# Antibody substitutions against a DNA ligase BRCT domain

The target is the BRCT domain of DNA ligase from Flavobacterium psychrophilum. The site comprises two loops and the helices and strands beside them, and the binder is an antibody Fv.

Target sequence: VVSNKLLGKIFVVSGVFEIYSRDELKKAIEDNGGKVGSSISAKTNYVIAGQNMGPAKLEKANQLKVSIISESDFSALLTS

Starting heavy and light chains: VH: QVQLQESGPGLVKPSQTLSLTCSFSGFSSSTSKLGAGWIRQPSGKGLEWLAYINRSDPISYNPSLKSRLTISKDTSKNQVSLKITSVTAADTAVYFCARGLSSGDRYWGQGTLVTVSS VL: DIQMTQSTSSLSASVGDRVTITCRASQRIWFRLAWYQQKPGKAVKLLIYYASNLASGVPSRFSGSGSGTDYTLTISSLQQEDFATYFCQQSFNTEFTFGQGTKLEIK

Computed backbone of the complex, before any changes:
Amino acid sequence: VVSNKLLGKIFVVSGVFEIYSRDELKKAIEDNGGKVGSSISAKTNYVIAGQNMGPAKLEKANQLKVSIISESDFSALLTS
Amino acid sequence: QVQLQESGPGLVKPSQTLSLTCSFSGFSSSTSKLGAGWIRQPSGKGLEWLAYINRSDPISYNPSLKSRLTISKDTSKNQVSLKITSVTAADTAVYFCARGLSSGDRYWGQGTLVTVSS
Amino acid sequence: DIQMTQSTSSLSASVGDRVTITCRASQRIWFRLAWYQQKPGKAVKLLIYYASNLASGVPSRFSGSGSGTDYTLTISSLQQEDFATYFCQQSFNTEFTFGQGTKLEIK
Repeated sequence: VVSNKLLGKIFVVSGVFEIYSRDELKKAIEDNGGKVGSSISAKTNYVIAGQNMGPAKLEKANQLKVSIISESDFSALLTS
Repeated sequence: QVQLQESGPGLVKPSQTLSLTCSFSGFSSSTSKLGAGWIRQPSGKGLEWLAYINRSDPISYNPSLKSRLTISKDTSKNQVSLKITSVTAADTAVYFCARGLSSGDRYWGQGTLVTVSS
Repeated sequence: DIQMTQSTSSLSASVGDRVTITCRASQRIWFRLAWYQQKPGKAVKLLIYYASNLASGVPSRFSGSGSGTDYTLTISSLQQEDFATYFCQQSFNTEFTFGQGTKLEIK
């Protein structure tokens, strides 16, 4: 564990990214105390949305009012 | 300091293959992983995306031009290249390379003019 | 394919004016919209990414807004250096489609 910056935060990772692979994003989340969920739920704090994320998942996140962030937004969470 | 520098032939005859290279410098180890691609702009006209090669995705091409385009990346030389086969006057444009087209930090070269003329 | 439409190709304005430039996508793009500035003979400069985030070094008079298919770039008080062509670009998919551009000219 590198830090606890993301303690108590649940993420879903979807789509394709330029800087991170999906596995690297999951590792970065976990190394900083966060959790990675397999599906979007009301308990999800963030969806990290890459390119080509399907419209059904985006609509589910929107309906559940889950924050949709980019990989660069995620990087900023780690440096703030 | 981050820089992208396009290099191309300037003048190409119709039916030939246009070859372009973009050299990168000044990128960090993390930003060196950004995808890279090519955009062109005919004189007085808009920007047209051509091709993009991404670390995590397969190569993407503009569907209307796909059969004539090849993008490749040489990470050891910090370069991305584009080939366009069977060129016509319609391929006359300023060609830009760019990196990070889906990120908050997007980098563009200054462009290189290619004229297709007999 | 995602089509990006900037319905206004040219716009005249004076220094100090508030200017709004619009861009419409042919489908929802979930805020994956960037705005660029291009001056003649110059490189393309990123202004706004993810619809509303101001890019590094860009003056605060620039702002972006919108959702769904409809997005806007606003310049709150036009400066002499803002006369340029403005393009929108979607990054929802890997085709990165651009609008045709809106040229902002001195009135």

All structures and outcomes here are computed, so each verdict reflects a prediction about the interface and no laboratory measurement. Antibody residues are marked heavy or light and numbered sequentially along each chain. Each round alters the parent, meaning the best design so far, and is judged against it.

## Around the target's Glu18 and Gln51 loops

Q: Light Phe96, in CDR-L3, rests against target Gln51. What does light Phe96→Tyr do?

A: It is expected to reduce affinity sharply. The variant has no reliable pose, so one can only infer that the added hydroxyl lacks room or a hydrogen-bond partner.

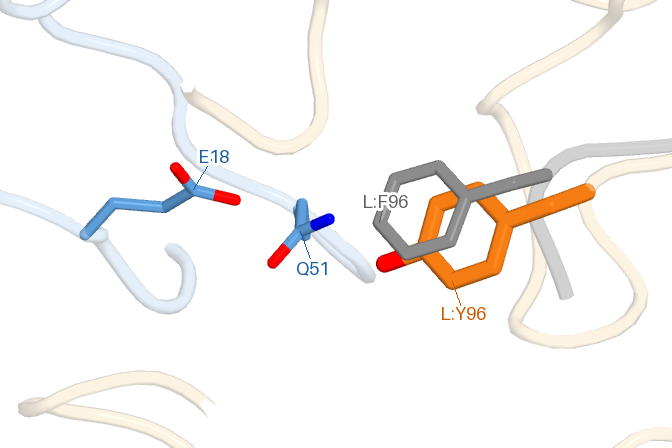
Light Phe96→Tyr is overlaid on the parent's pose, with the old side chain gray, the new one orange, and target Glu18 and Gln51 blue. Throughout, dashed lines are the polar contacts of just the one model drawn; the description keeps to bonds found in a majority of the models.

Q: Light Arg32, in CDR-L1, hydrogen-bonds to the backbone of target Ala49. How does light Arg32→Trp fare?

A: This substitution is expected to enhance affinity greatly, and the variant becomes the parent. Tryptophan lies against target Ala49 and Gly50, small residues that probably offer a flat surface for its ring. Elsewhere, heavy Arg55 gains contact with target Glu18 and Tyr20, while heavy Asn54 loses its hydrogen bond to target Gln51.

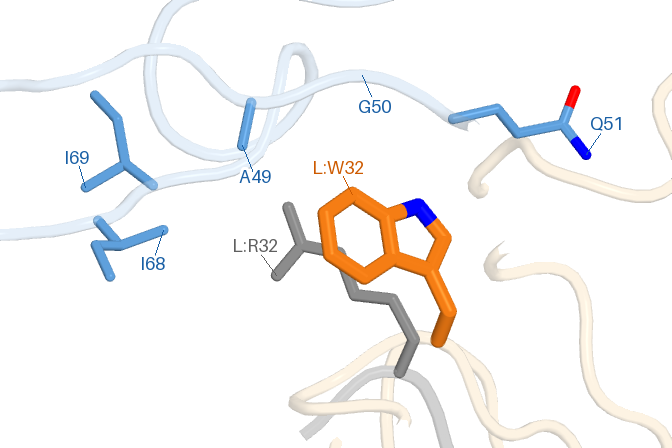
Light Arg32→Trp appears with target Ala49, Gly50, Gln51, Ile68 and Ile69.

Q: Heavy Tyr52, in CDR-H2, touches target Glu18 and hydrogen-bonds to it. What follows from heavy Tyr52→Trp?

A: A large reduction in affinity is expected, and the antibody cannot be placed with confidence. Tryptophan is bulkier and has no hydroxyl, so it may be unable to reproduce the bond to the glutamate.

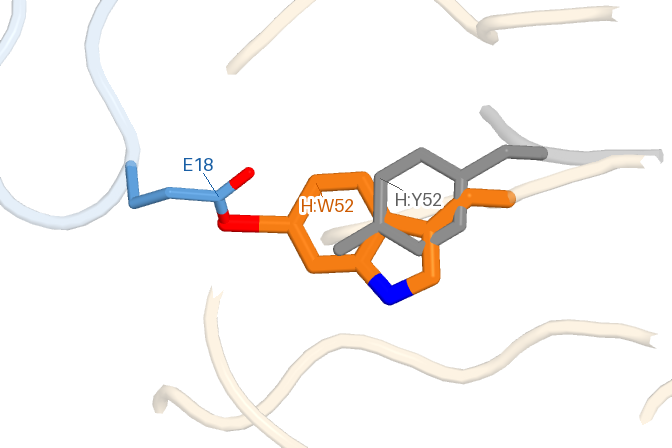
Heavy Tyr52→Trp is shown beside target Glu18.

Q: Heavy Ser102, in CDR-H3, hydrogen-bonds to target Glu18 and Gln51, while light Arg28 grazes target Glu59 and Asn62. What about heavy Ser102→Ile / light Arg28→Tyr?

A: Together they are expected to reduce affinity greatly. Isoleucine keeps the bond from its backbone to target Glu18 but loses serine's side-chain bonds, and the tyrosine finds no lasting partner. The lost polar bonds may matter, although neither substitution is tested alone.

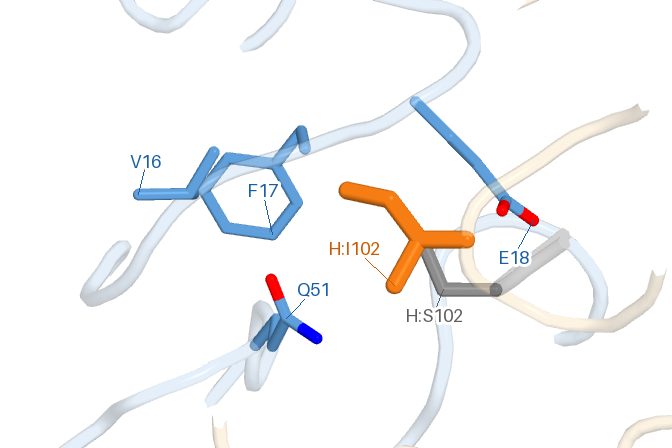
Heavy Ser102→Ile is drawn with target Val16, Phe17, Glu18 and Gln51.

## Target Ile69 to Ser72 and the neighbouring loops

Q: Light Phe31, in CDR-L1, lies against target Ile69 and Ser70. What is the effect of light Phe31→His?

A: Expected affinity is much reduced, and no dependable pose emerges. A smaller, more polar ring is probably a poorer partner for the target's isoleucine.

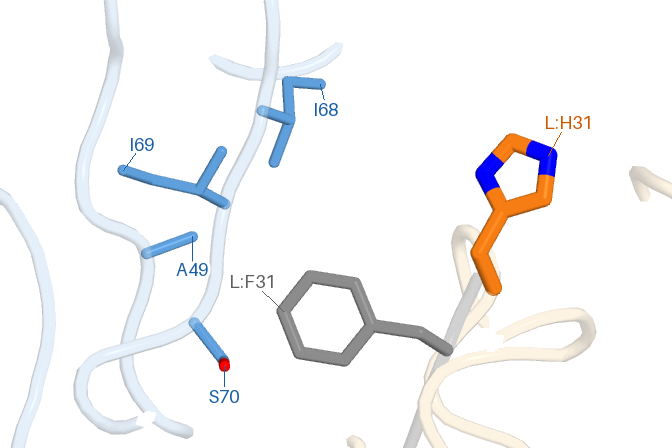
Light Phe31→His appears with target Ala49, Ile68, Ile69 and Ser70.

Q: Light Tyr49, a framework residue, only brushes target Ser72. How does light Tyr49→Arg compare with the parent?

A: It is expected to reduce affinity markedly. Arginine brushes the same serine, so local contacts do not explain the result. The effect may be indirect, since heavy Arg55 loses contact with target Tyr20 and heavy Leu101 loses its backbone bond to target Glu18.

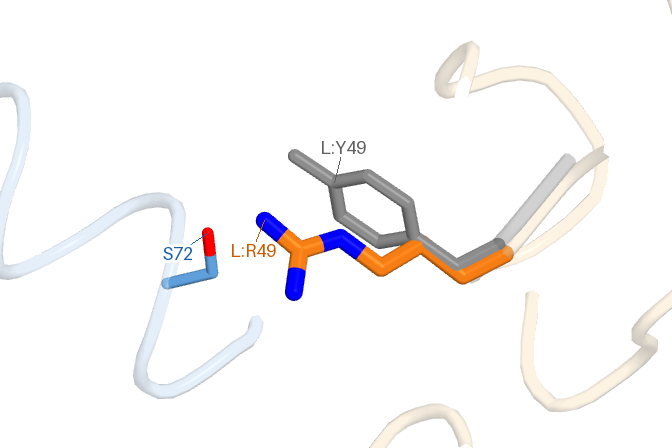
Light Tyr49→Arg is shown near target Ser72.

Q: Light Phe31 contacts target Ile69 and Ser70, and the backbone of light Ser91 bonds to target Gln51. What happens with light Phe31→Tyr / Ser91→Lys?

A: The pair is expected to reduce affinity severely, and it yields no trustworthy pose. Either a more polar ring or a long, charged lysine could be responsible.

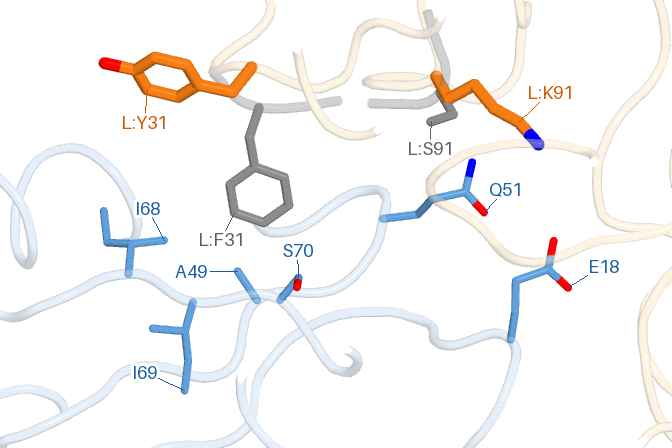
Light Phe31→Tyr / Ser91→Lys is overlaid on the parent's pose, with target residues including Gln51, Ile69 and Ser70.

Q: Heavy Arg55, in CDR-H2, forms a salt bridge with target Glu24 and bonds to the backbone of target Ile19. Light Phe31 still meets target Ile69 and Ser70. What does heavy Arg55→Trp / light Phe31→Val do?

A: Greatly reduced affinity is expected, with the complex left uncertain. Tryptophan cannot form the salt bridge and valine offers less surface than phenylalanine, but their effects cannot be separated.

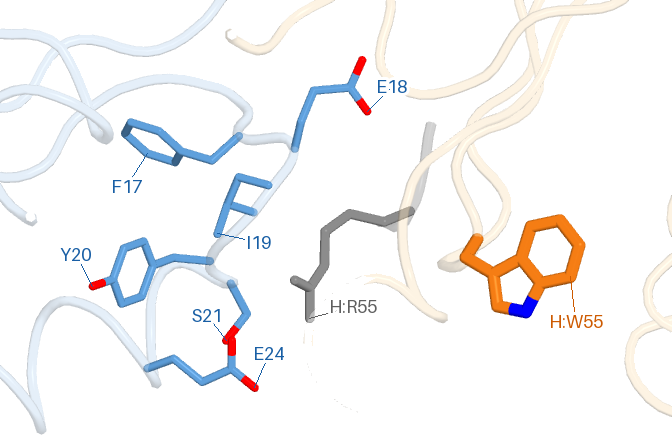
Heavy Arg55→Trp is overlaid on the parent's pose beside target Phe17 through Ser21 and Glu24.

Q: Neither heavy Pro58, in CDR-H2, nor heavy Gly104, in CDR-H3, touches the target consistently. How does heavy Pro58→Glu / Gly104→His fare?

A: The pair is expected to enhance affinity, and both substitutions pass into the parent. Histidine reaches target Ile19 and Ser72, the glutamate skims target Val16, and heavy Arg55 adds a bond to the backbone of target Glu18. Histidine may fill a gap between two target segments, though the credit belongs to the pair.

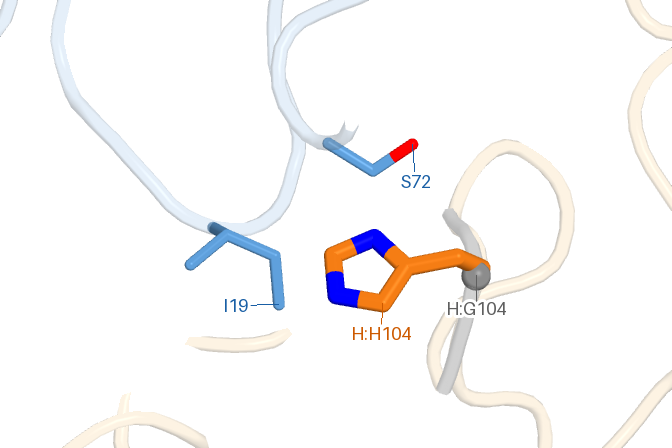
Heavy Gly104→His is drawn with target Ile19 and Ser72.

## The target's Leu58 helix and the two loops

Q: Light Trp30, in CDR-L1, covers target Leu58, Glu59, Asn62 and Ile68. What comes of light Trp30→Leu?

A: This is expected to reduce affinity substantially. Leucine retains target Leu58 and Ile68 but misses Glu59 and Asn62, and light Arg28 loses its salt bridge to target Glu59. Spanning this helix seems to take a broad ring as well as hydrophobicity.

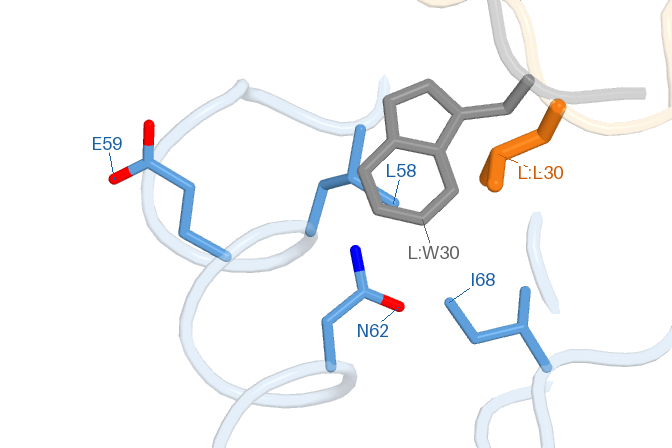
Light Trp30→Leu appears with target Leu58, Glu59, Asn62 and Ile68.

Q: Heavy Ser30, in CDR-H1, grazes target Ile19, while heavy Ser102 touches target Glu18 and bonds to it through its own backbone. What about heavy Ser30→Met / Ser102→Arg?

A: A steep reduction in affinity is expected. Methionine remains marginal, and arginine keeps the Glu18 contacts while reaching target Gln51. However, heavy Leu34 loses target Ile19, and heavy Leu101 loses its bond to target Glu18. Bulk at heavy position 102 may unsettle its neighbours, but both larger residues tried there come with a second substitution.

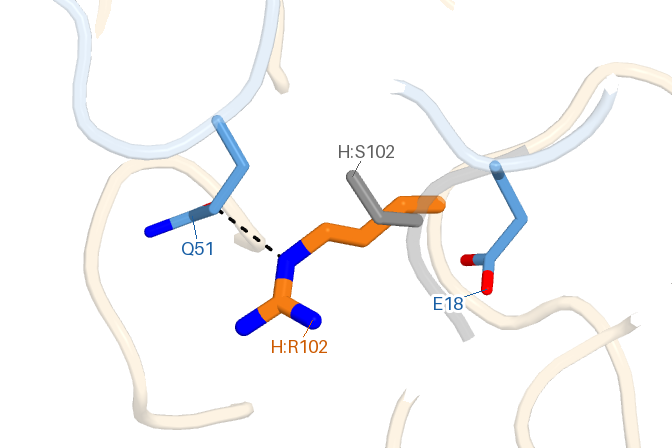
Heavy Ser102→Arg is shown with target Glu18 and Gln51.

Q: Light Thr94, in CDR-L3, sits against target Asn52. What does light Thr94→Gln do?

A: Affinity is expected to stay about the same, so the parent keeps threonine. Glutamine touches and hydrogen-bonds to target Gln51, perhaps offsetting the loss of the Asn52 contact and of that between light Phe92 and target Pro55.

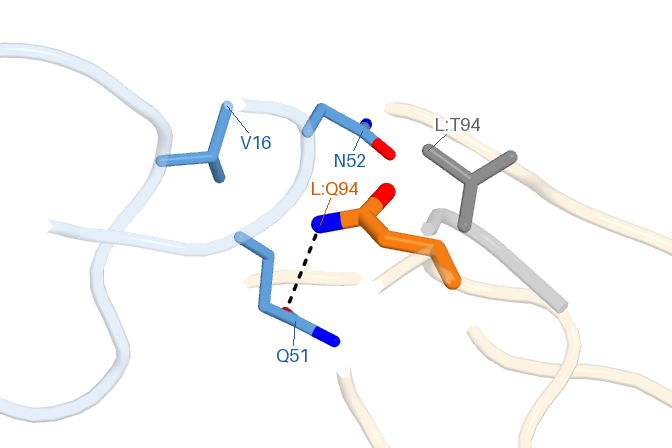
Light Thr94→Gln is drawn with target Val16, Gln51 and Asn52.

Q: Heavy Arg55 now runs along the target loop from Phe17 to Ser21, bonding to the backbones of Glu18 and Ile19 and pairing with Glu24. How does heavy Arg55→Lys compare?

A: It is expected to reduce affinity. Lysine still touches target Glu18 and bonds to the Ile19 backbone, but loses the rest, including the salt bridge. Arginine's branched guanidinium group probably reaches several partners in a way that a single amine cannot.

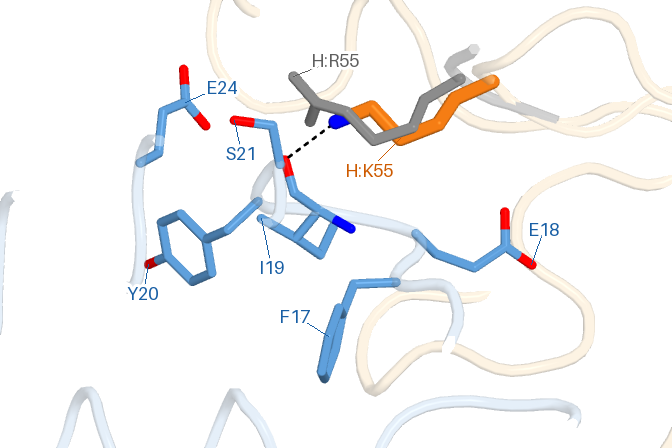
Heavy Arg55→Lys appears beside target Phe17 through Ser21 and Glu24.

Q: Starting from the same arginine contacts with the target loop and Glu24, what follows from heavy Arg55→Glu?

A: Here the expected reduction in affinity is large, and no convincing pose forms. Glutamate cannot donate arginine's hydrogen bonds and is probably repelled by target Glu18 and Glu24.

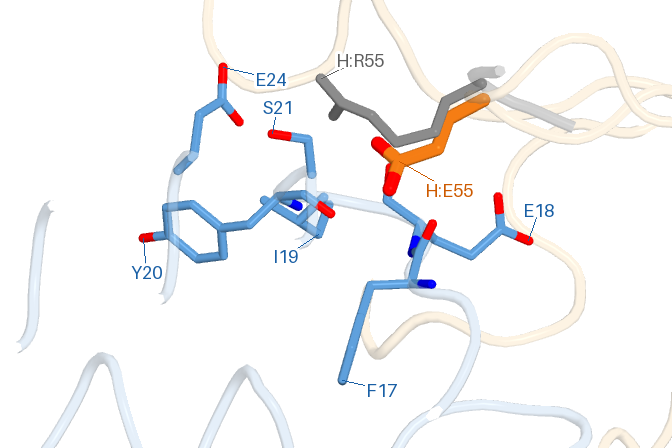
Heavy Arg55→Glu is overlaid on the parent's pose with target Phe17 through Ser21 and Glu24.

Q: The backbone of heavy Gly35, in CDR-H1, bonds to target Glu18. Light Phe92 touches target Pro55 and Leu58 and bonds backbone to backbone with Asn52. What is the effect of heavy Gly35→Tyr / light Phe92→Thr?

A: The combination is expected to reduce affinity strongly. Tyrosine only skims target Glu18 and Ile19, and heavy Leu34 loses both. Threonine preserves the backbone bond but gives up the helix contacts. Crowding, lost hydrophobic surface or both could explain the result.

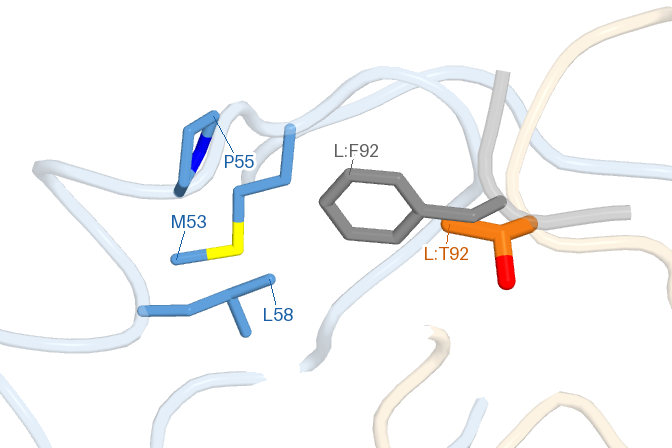
Light Phe92→Thr is shown with target Met53, Pro55 and Leu58.

## The whole interface

The best design overall carries light Arg32→Trp and heavy Pro58→Glu / Gly104→His. Together these are expected to enhance affinity greatly over the start, and the interface is predicted with moderate confidence.

Final heavy and light chains: VH: QVQLQESGPGLVKPSQTLSLTCSFSGFSSSTSKLGAGWIRQPSGKGLEWLAYINRSDEISYNPSLKSRLTISKDTSKNQVSLKITSVTAADTAVYFCARGLSSHDRYWGQGTLVTVSS VL: DIQMTQSTSSLSASVGDRVTITCRASQRIWFWLAWYQQKPGKAVKLLIYYASNLASGVPSRFSGSGSGTDYTLTISSLQQEDFATYFCQQSFNTEFTFGQGTKLEIK

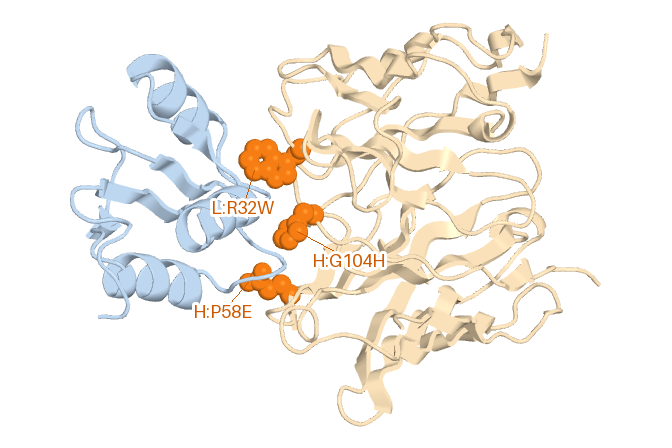
The final complex shows the target in pale blue and the antibody in pale orange, with side chains that differ from the start as orange spheres.

On the light chain, the predictions favor broad aromatic surfaces: Trp30 across the target's Leu58 helix, Phe31 against target Ile69, Trp32 over target Ala49 and Gly50, and Phe96 beside target Gln51. On the heavy chain, they favor specific polar partners for the acidic patch, with Tyr52 bonding to target Glu18 and Arg55 joining the target's loop backbone to its Glu24.

Paired substitutions give less direct support for keeping light Phe92, leaving heavy Gly35 and Ser102 small, and combining heavy His104 with Glu58. Light position 94 accepts threonine or glutamine. The predictions argue against more polar rings at light 31 and 96, leucine at light 30, arginine at light 49, tryptophan at heavy 52, and replacing heavy Arg55, particularly with an acidic residue.